Design review of a minibinder against a Streptococcus protein

The target is a Streptococcus protein annotated as "Signal peptide", possibly a single domain of it.

Target sequence: MKTPLNLPVLSSKKALAIIKEKNLKNVYLAGHSLGGVVACMNADAAKTNVTGLILLASYPSEKTDLSKDKLKVLSITASKDKILKWNHYNKAKKRLPQDTKYVNISGGNHSEFGDYGHQAKDGKASISQKEQEKEITTAITSFIN

Starting binder: MKLKPLYDLKNPLLFLFDDDGSSLIILYKENNRKIYYVFSGGKVYEVVVDKDGKVISVKEEKF

Folding the sequences together gives this model.
């Protein structure tokens, strides 16, 4: 799915403004798919404010290198996800901190990371939406605490 | 409003509203509450959640 080129830049600016204007500290950022690309950009741009980053079927773009940042990262993916560009995802691991936590939800898909219905060309989940949500919640709760 | 707490109604950890344009900023800590900034539909919402996980405020953040 393609998004207009300027949408991630606009979202990144608004997120950065909130963090800096309100002087937020110890922030966790989270994003799914393209929203995760934006979350990575903001974690880099506001690295002194951001404690953790949660990626749901996502990864940093080629222009974002978080590998040297003092940042906790949780990367959650799903085995039936047919939307994620897995070759790009695997290459992106070198742009994340060495101690990044990776969780792959067996039987989940791309669309069930949100509540927006089944995305065309996604894989069919072999677990229920509630089961995938429970696994996501478990991973996030463990990561934040 | 149509915000859905992503995964835990008593202690919402993340809000995802659309399929690939949202970022959630999770701010931990004021003494008894959490503050989230949720990107949805080209807008940003400030969501305040109390210590029991109840959403007590939702306001559009203006720029």
């Amino acid at each position: 799915m393609k998004t207009p080129l300027n949408l991630p830049v606009l979202s990144s600016k608004k997120a950065l403004a909130i963090i800096k204007e309100k002087n937020l500290k110890n922030v966790y950022l989270a994003g799914h798919s393209l929203g995760g690309v934006v979350a990575c950009m903001n974690a880099d741009a506001a690295k002194t404010n951001v404690t953790g980053l949660i990626l749901l079927a996502s990864y940093p773009s080629e222009k974002t290198d978080l590998s040297k940042d003092k940042l906790k990262v949780l990367s959650i993916t799903a085995s039936k996800d047919k939307i994620l560009k897995w070759n790009h995802y695997n290459k992106a691991k070198k742009r994340l901190p060495q101690d990044t936590k990776y969780v792959n939800i067996s039987g989940g898909n791309h669309s069930e990371f949100g509540d927006y219905g089944h995305q065309a060309k996604d894989g069919k989940a072999s677990i229920s939406q509630k089961e995938q949500e429970k696994e996501i919640t478990t991973a996030i709760t463990s990561f934040i605490n | 409003m149509k915000l859905k707490p992503l995964y835990d109604l008593k202690n919402p950890l993340l809000f995802l509203f659309d399929d690939d344009g949202s970022s959630l900023i999770i701010l931990y800590k004021e003494n008894n509450r959490k503050i989230y900034y949720v990107f949805s539909g080209g807008k940003v919402y400030e969501v305040v959640v109390d210590k029991d996980g109840k959403v007590i405020s939702v306001k559009e953040e203006k720029f």

All structures and binding outcomes here were computed from modelled interfaces, and none was measured.

1. Against the target, the L6E, I26M, F39I form was predicted to perform on a par with the starting design, which was kept. On the binder's first strand, Glu6 gave up leucine's marginal contact with target Glu133, while third-strand Met26 formed a backbone hydrogen bond with target Tyr28. Fourth-strand Ile39 preserved phenylalanine's packing against target Lys14 and Ala15 and also reached Ile18, suggesting that this helix accepted more than one hydrophobic shape.

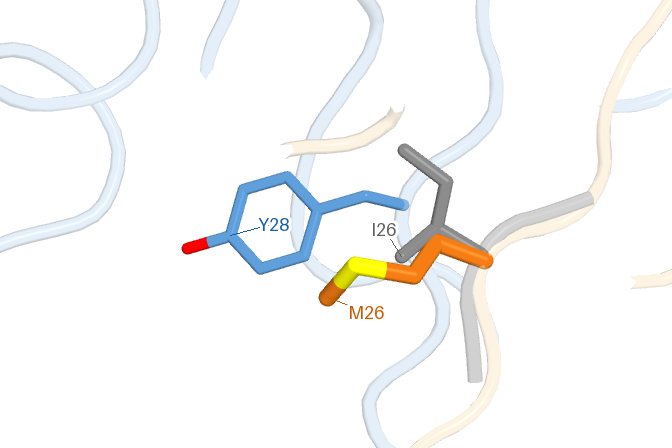
I26M is shown beside target Tyr28, with the old side chain gray, the new one orange and the target blue. Here and below, any dashes link polar atoms that lie close in one sampled model; a bond that most other predictions lack is treated as absent in the text.

2. With L13I, I26Q and F63Y in place, the binder was predicted to bind worse, and the variant was dropped. It docked differently: second-strand residue 13 left target Ile140 for Leu24 and Val27, making backbone hydrogen bonds with target Asn26 and Tyr28. Binder Gln26 found no lasting partner, and the terminal Tyr63 traded target Lys14 for a hydrogen bond to Glu21. The new bonds apparently did not repay the loss of the original arrangement.

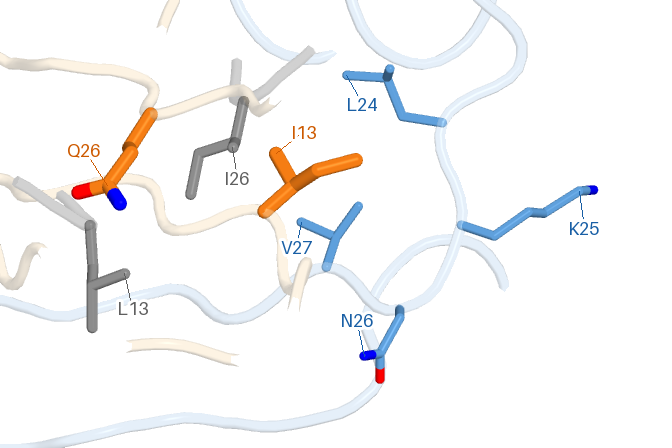
L13I and I26Q are shown near target Leu24, Lys25, Asn26 and Val27, with the old binder laid onto the new pose.

3. As a variant of the starting design, Y7V, D20S, F39N was a weaker predicted binder and was set aside. Binder Tyr7 had rested on target Glu133 and Thr137, Asp20 on Met1, and Phe39 on Lys14 and Ala15. None of the replacements held a steady contact, and the binder shifted. Removing both aromatic rings probably left too little surface against the target's helices.

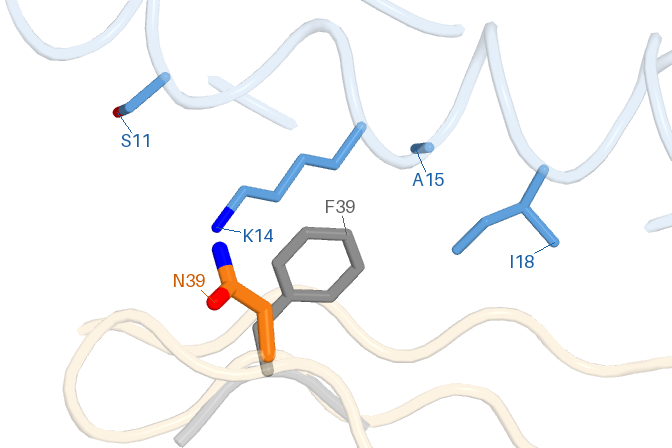
F39N is shown with target Ser11, Lys14, Ala15 and Ile18.

4. Once Y7N, L14F and I25P were introduced, predicted binding was far looser, and the starting design stood. No reliable complex emerged. Binder Tyr7 had lain against target Glu133 and Thr137, and Leu14 against Ala30 and Ile140. Proline at third-strand position 25 removed a backbone NH and may have distorted the strand beside target Tyr28 and Leu29.

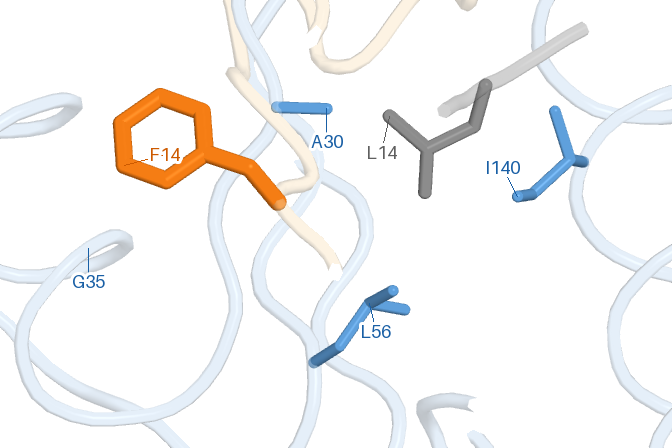
L14F is shown near target Ala30, Gly35, Leu56 and Ile140, with the variant laid onto the earlier design's pose.

5. Against the target, the L14F, D20H, I26Q form was predicted to perform worse than the starting design and was not kept. The binder shifted, with Phe14 meeting target Tyr28 instead of Ala30 and Ile140, and His20 meeting Tyr116 instead of Met1. Binder Gln26 again had no steady partner. The phenyl ring may have been too bulky for the space leucine had occupied.

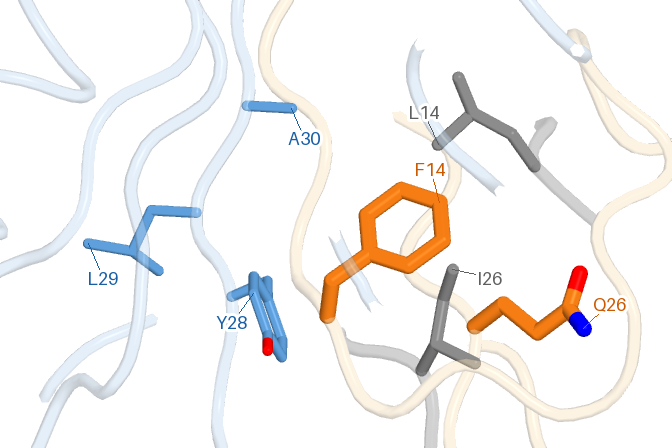
I26Q and L14F are shown near target Tyr28, Leu29 and Ala30, with the old binder laid onto the new pose.

6. With L6F, Y37F and F39K in place, the binder was predicted to bind far worse, so none was retained. The model could not place it confidently. Binder Leu6 had only grazed target Glu133, whereas fourth-strand Tyr37 had packed against target Ile18, Lys22 and Leu24. Lys39 put a positive charge where phenylalanine had covered target Lys14 and Ala15, a plausible but unisolated cause.

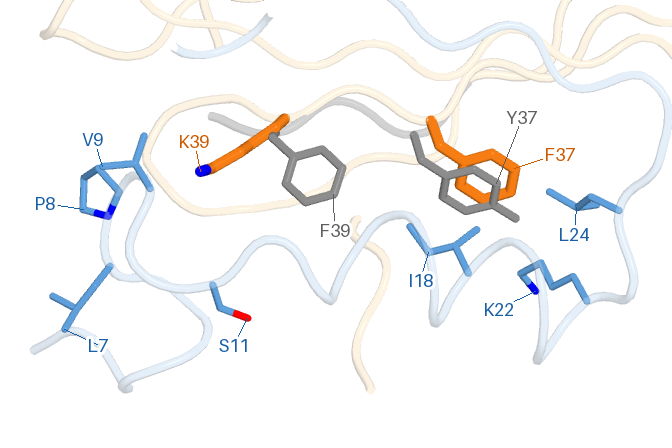
F39K and Y37F are shown with target residues including Ser11, Ile18, Lys22 and Leu24.

7. As a variant of the starting design, L13Y, D18W, L24F was a far weaker predicted binder and was discarded. Binder Leu13 had packed against target Ile140, while Asp18 and Leu24 had only brushed target Tyr116 and Ala30, respectively. The larger aromatic groups may have crowded the interface, but without a dependable pose the contacts could not confirm this.

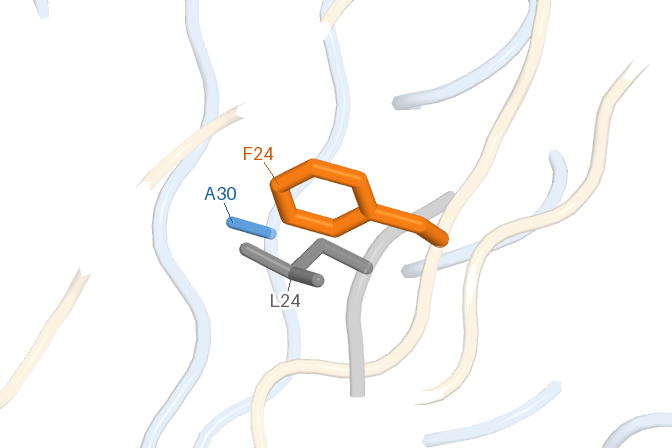
L24F is shown beside target Ala30.

8. Once F17V, G21P and S22G were introduced, predicted binding was tighter, and this variant became the best design so far. Binder Phe17 and Gly21 had lacked steady contacts, and Ser22 had only skimmed target His32 and Gly35. Now Val17, on the second strand, made a backbone hydrogen bond with target Asp115. In the following loop, Pro21 packed against target Tyr116 and Gly22 bonded through its backbone to Gly35. Proline's rigidity and glycine's freedom may together have shaped a turn that let the main chain approach the target.

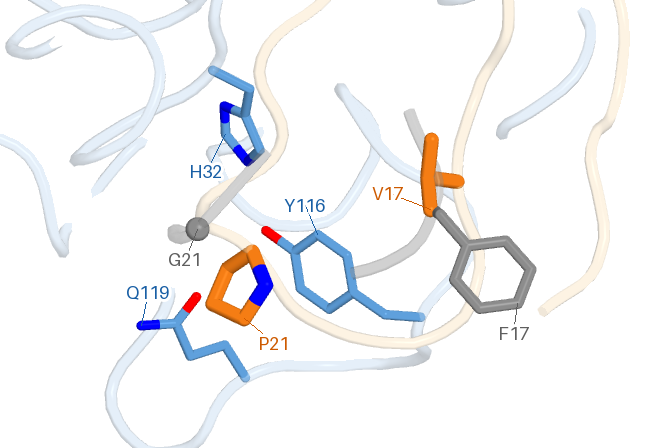
F17V and G21P are shown with target His32, Tyr116 and Gln119.

9. Against the target, the L13M, L27F, E61A form was predicted to perform better than the best design so far, and all three replacements were carried forward. Flexible Met13 kept leucine's contacts with target Ile140 and Thr141 and added Thr137. Third-strand Phe27 preserved the backbone bond and packing with target Tyr28 while extending to Ile54 and Ile144. Near the binder's end, Ala61 gave up the salt bridge to target Lys22. Fuller coverage of the hydrophobic surface probably outweighed that loss.

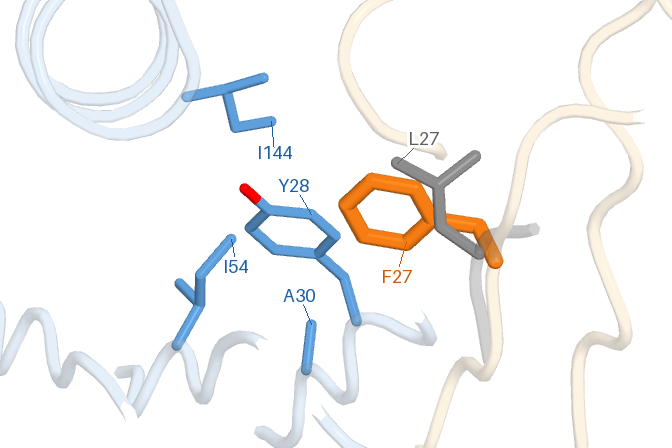
L27F is shown with target Tyr28, Ala30, Ile54 and Ile144.

10. With L16K, L24K and F39Q in place, the binder was predicted to bind far worse, and the variant was dropped. No credible pose remained. In the best design so far, binder Leu16 packed against target Gly114 and Glu133, Leu24 against Val38 and Ala39, and Phe39 against Lys14, Ala15 and Ile18. Burying charged or polar groups at these sites was probably costly, even with Glu133 as a possible partner for lysine.

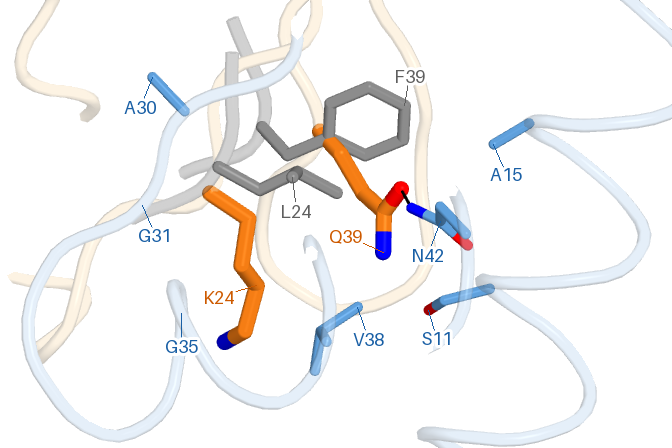
L24K and F39Q are shown with target residues including Ser11, Ala15, Gly35 and Val38.

11. As a variant of the best design so far, K4W, D8S, L14F was a weaker predicted binder and was not kept. First-strand Lys4 had formed salt bridges with target Asp115 and Glu133, whereas uncharged tryptophan only packed against Asp115. Binder Ser8 lost aspartate's contact with target Thr141, and Phe14 again failed to reproduce leucine's fit against Ala30 and Ile140. Both charge pairing and shape seemed to suffer.

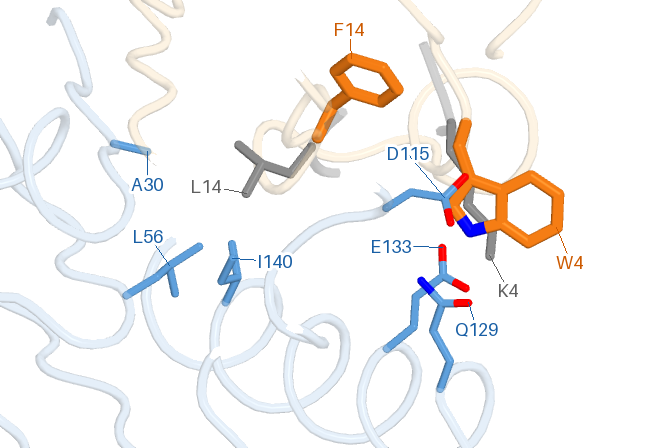
K4W and L14F are shown with target residues including Ala30, Asp115, Glu133 and Ile140.

12. Once L14K, D18E and Y28R were introduced, predicted binding was far looser, and the variant was rejected. Binder Lys14 left target Ala30 and Ile140 and merely grazed Glu133, while Glu18 held target Asp115 more tenuously than aspartate had. Binder Arg28 lost tyrosine's packing against target Leu24 and Val27. The binder shifted and its Lys4 lost the salt bridge to Asp115, plausibly because the new charges suited those nonpolar patches poorly.

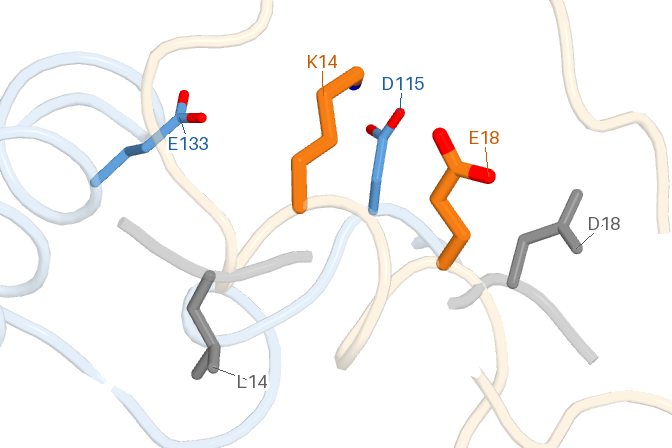
L14K and D18E are shown near target Asp115 and Glu133, with the old binder laid onto the new pose.

13. Against the target, the D18A form was predicted to perform worse than the best design so far, so aspartate stayed. This binder loop residue exchanged packing against target Asp115 for a backbone hydrogen bond with it. Despite some gains elsewhere, binder Lys4 and Leu6 lost their packing against target Glu133, and Asp8 lost Thr141. Since this was the only replacement, Asp18 itself mattered, perhaps by setting a loop shape that kept the first strand seated.

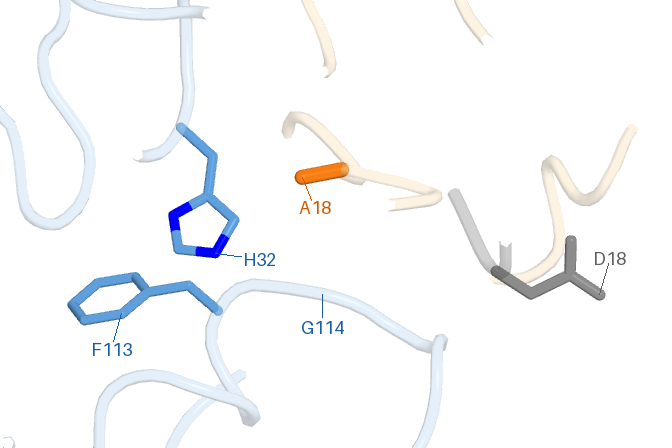
D18A is shown near target His32, Phe113 and Gly114, with the old binder laid onto the new pose.

14. With L6Q, L24V and I25E in place, the binder was predicted to bind far worse, and none was carried forward. Binder Gln6 kept only glancing contacts where leucine had packed against target Glu133 and Ile136, and Lys4 lost its salt bridge to Glu133. The shorter binder Val24 met target Gly35 and Val38 but no longer Ala39. Binder Glu25 retained the backbone bond to target Ala30, so strand pairing alone appeared insufficient.

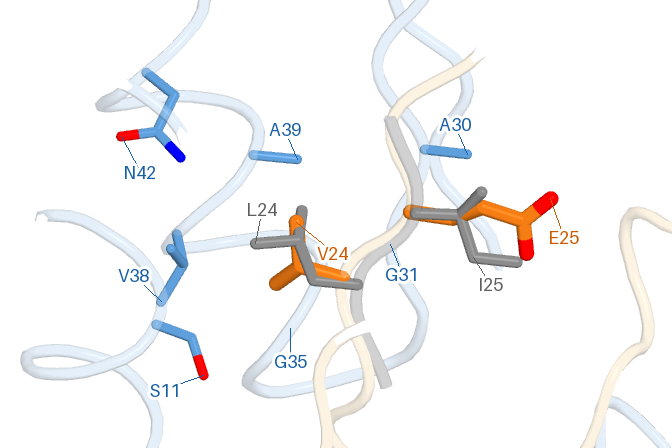
L24V and I25E are shown with target residues including Ala30, Gly35, Val38 and Ala39.

15. As a variant of the best design so far, D8R, S23E, G42R was a weaker predicted binder and was set aside. Binder Arg8 lost aspartate's contact with target Thr141, and loop residue Glu23 lost serine's backbone bond to His32. In another binder loop, Arg42 gained a backbone hydrogen bond to target Lys14. That apparently did not offset these losses, along with the broken salt bridge between binder Lys4 and target Glu133.

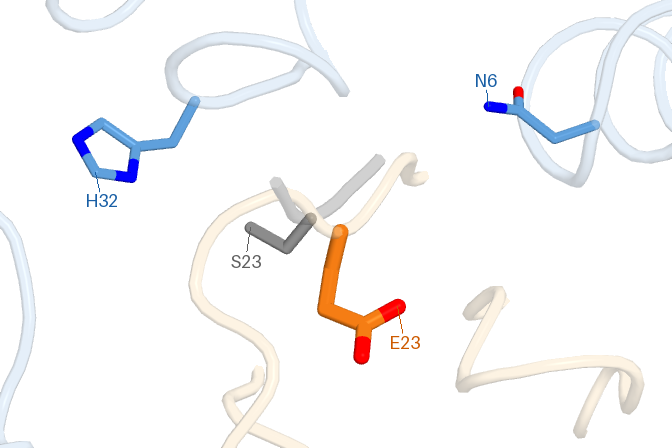
S23E is shown with target Asn6 and His32.

16. Once G41N was introduced, predicted binding was tighter, and this variant became the best design so far. Neither glycine nor asparagine at this binder loop position touched the target steadily, but neighbouring Gly42 gained a backbone hydrogen bond to target Lys14. Asparagine tolerates many of the turn conformations that glycine does while being less flexible, so it may have helped indirectly by steadying the loop.

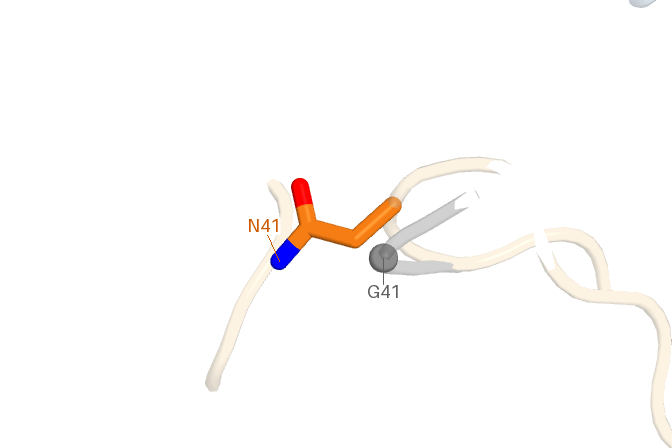
G41N is shown, with no target residue close enough to be drawn.

17. Against the target, the L6D, L14I, L16Q form was predicted to perform far worse than the best design so far and was discarded. Binder Asp6 lost leucine's packing against target Glu133 and Ile136, and Ile14 moved from Ile140 to Glu133. Binder Gln16 only brushed target Phe113 and Gly114, where leucine had packed, and Val17 lost its backbone bond to Asp115. Because an acid at position 6 had been tolerated in the first variant, before that site engaged Ile136, its cost may depend on the surrounding design.

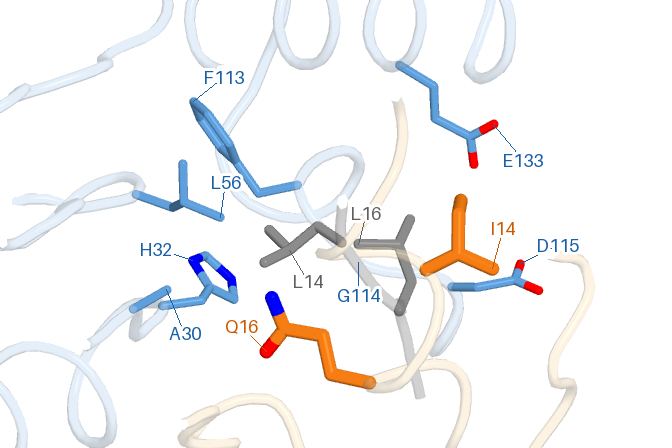
L16Q and L14I are shown with target residues including Ala30, Phe113, Gly114 and Glu133.

18. With L16F, D20E and F27L in place, the binder was predicted to bind far worse, and the variant was dropped. Binder Phe16 only grazed target Phe113, losing leucine's packing there and against Gly114 and Glu133, which suggested that shape mattered as well as hydrophobicity. Binder Leu27 kept target Tyr28 and Ile144 but fell short of Ile54. Glu20, like aspartate, hardly met target Tyr116.

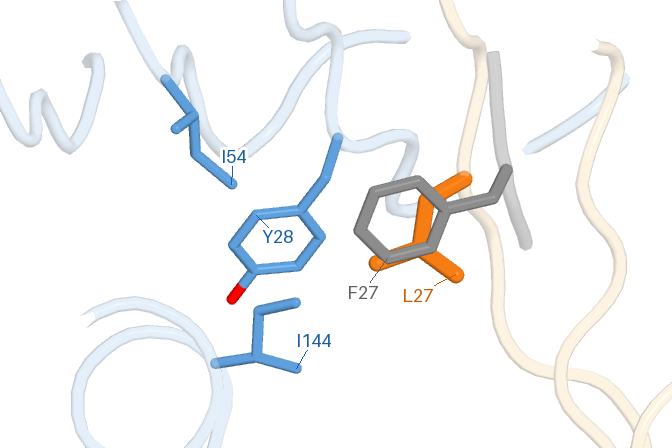
F27L is shown with target Tyr28, Ile54 and Ile144.

The best design overall was variant 16, carrying L13M, F17V, G21P, S22G, L27F, G41N and E61A. Its interface was confidently modelled, and its predicted binding was far better than that of the starting design.

Final binder: MKLKPLYDLKNPMLFLVDDDPGSLIIFYKENNRKIYYVFSNGKVYEVVVDKDGKVISVKEAKF

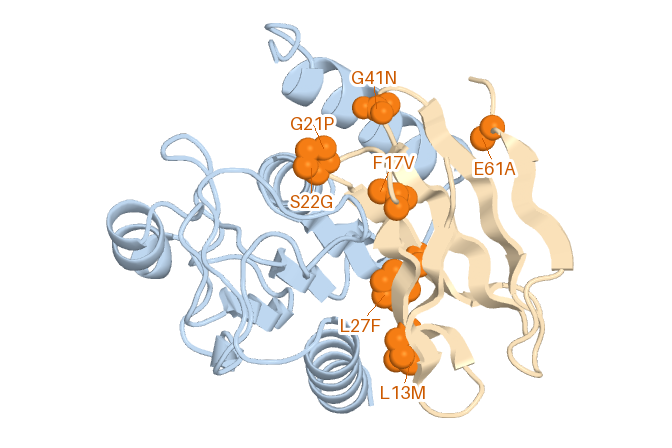
The whole final complex is shown with the target pale blue, the binder pale orange and the side chains that differ from the start as orange spheres.

The predictions favored a binder that paired its backbone with the target and packed well-fitted hydrophobic groups on either side. Binder Phe27, Ile25, Ser23 and Gly22 made main-chain hydrogen bonds with target Tyr28, Ala30, His32 and Gly35, respectively, and binder Val17 did so with Asp115. The accompanying loops did best with Asp18, the Pro21–Gly22 turn and Asn41. Only positions 18 and 41 were tested alone, so the other preferences are inferences from combined replacements and modelled contacts.

On one side, the favored binder residues were Met13 and Leu14 against target Ile140, Leu16 against Phe113 and Gly114, Leu6 against Ile136, and the aromatic Phe27 reaching Ile54 and Ile144. On the other, they were Leu24 against target Val38 and Ala39, Tyr28 against target Leu24 and Val27, and hydrophobic residues at 26, 37 and 39 covering the helix around Ala15 and Ile18. Polar side chains had a place on the first strand, where binder Lys4 paired with target Asp115 and Glu133 and binder Asp8 hydrogen-bonded to Thr141.

The predictions argued against charged or polar side chains at binder positions 14, 16, 24, 26, 28 and 39, against proline in the pairing strand, and against removing Lys4 or Asp18. Leucine appeared to be the shape required at 14, 16 and 24, since every variant that changed any of them, even to another hydrophobic residue, was predicted to bind more weakly.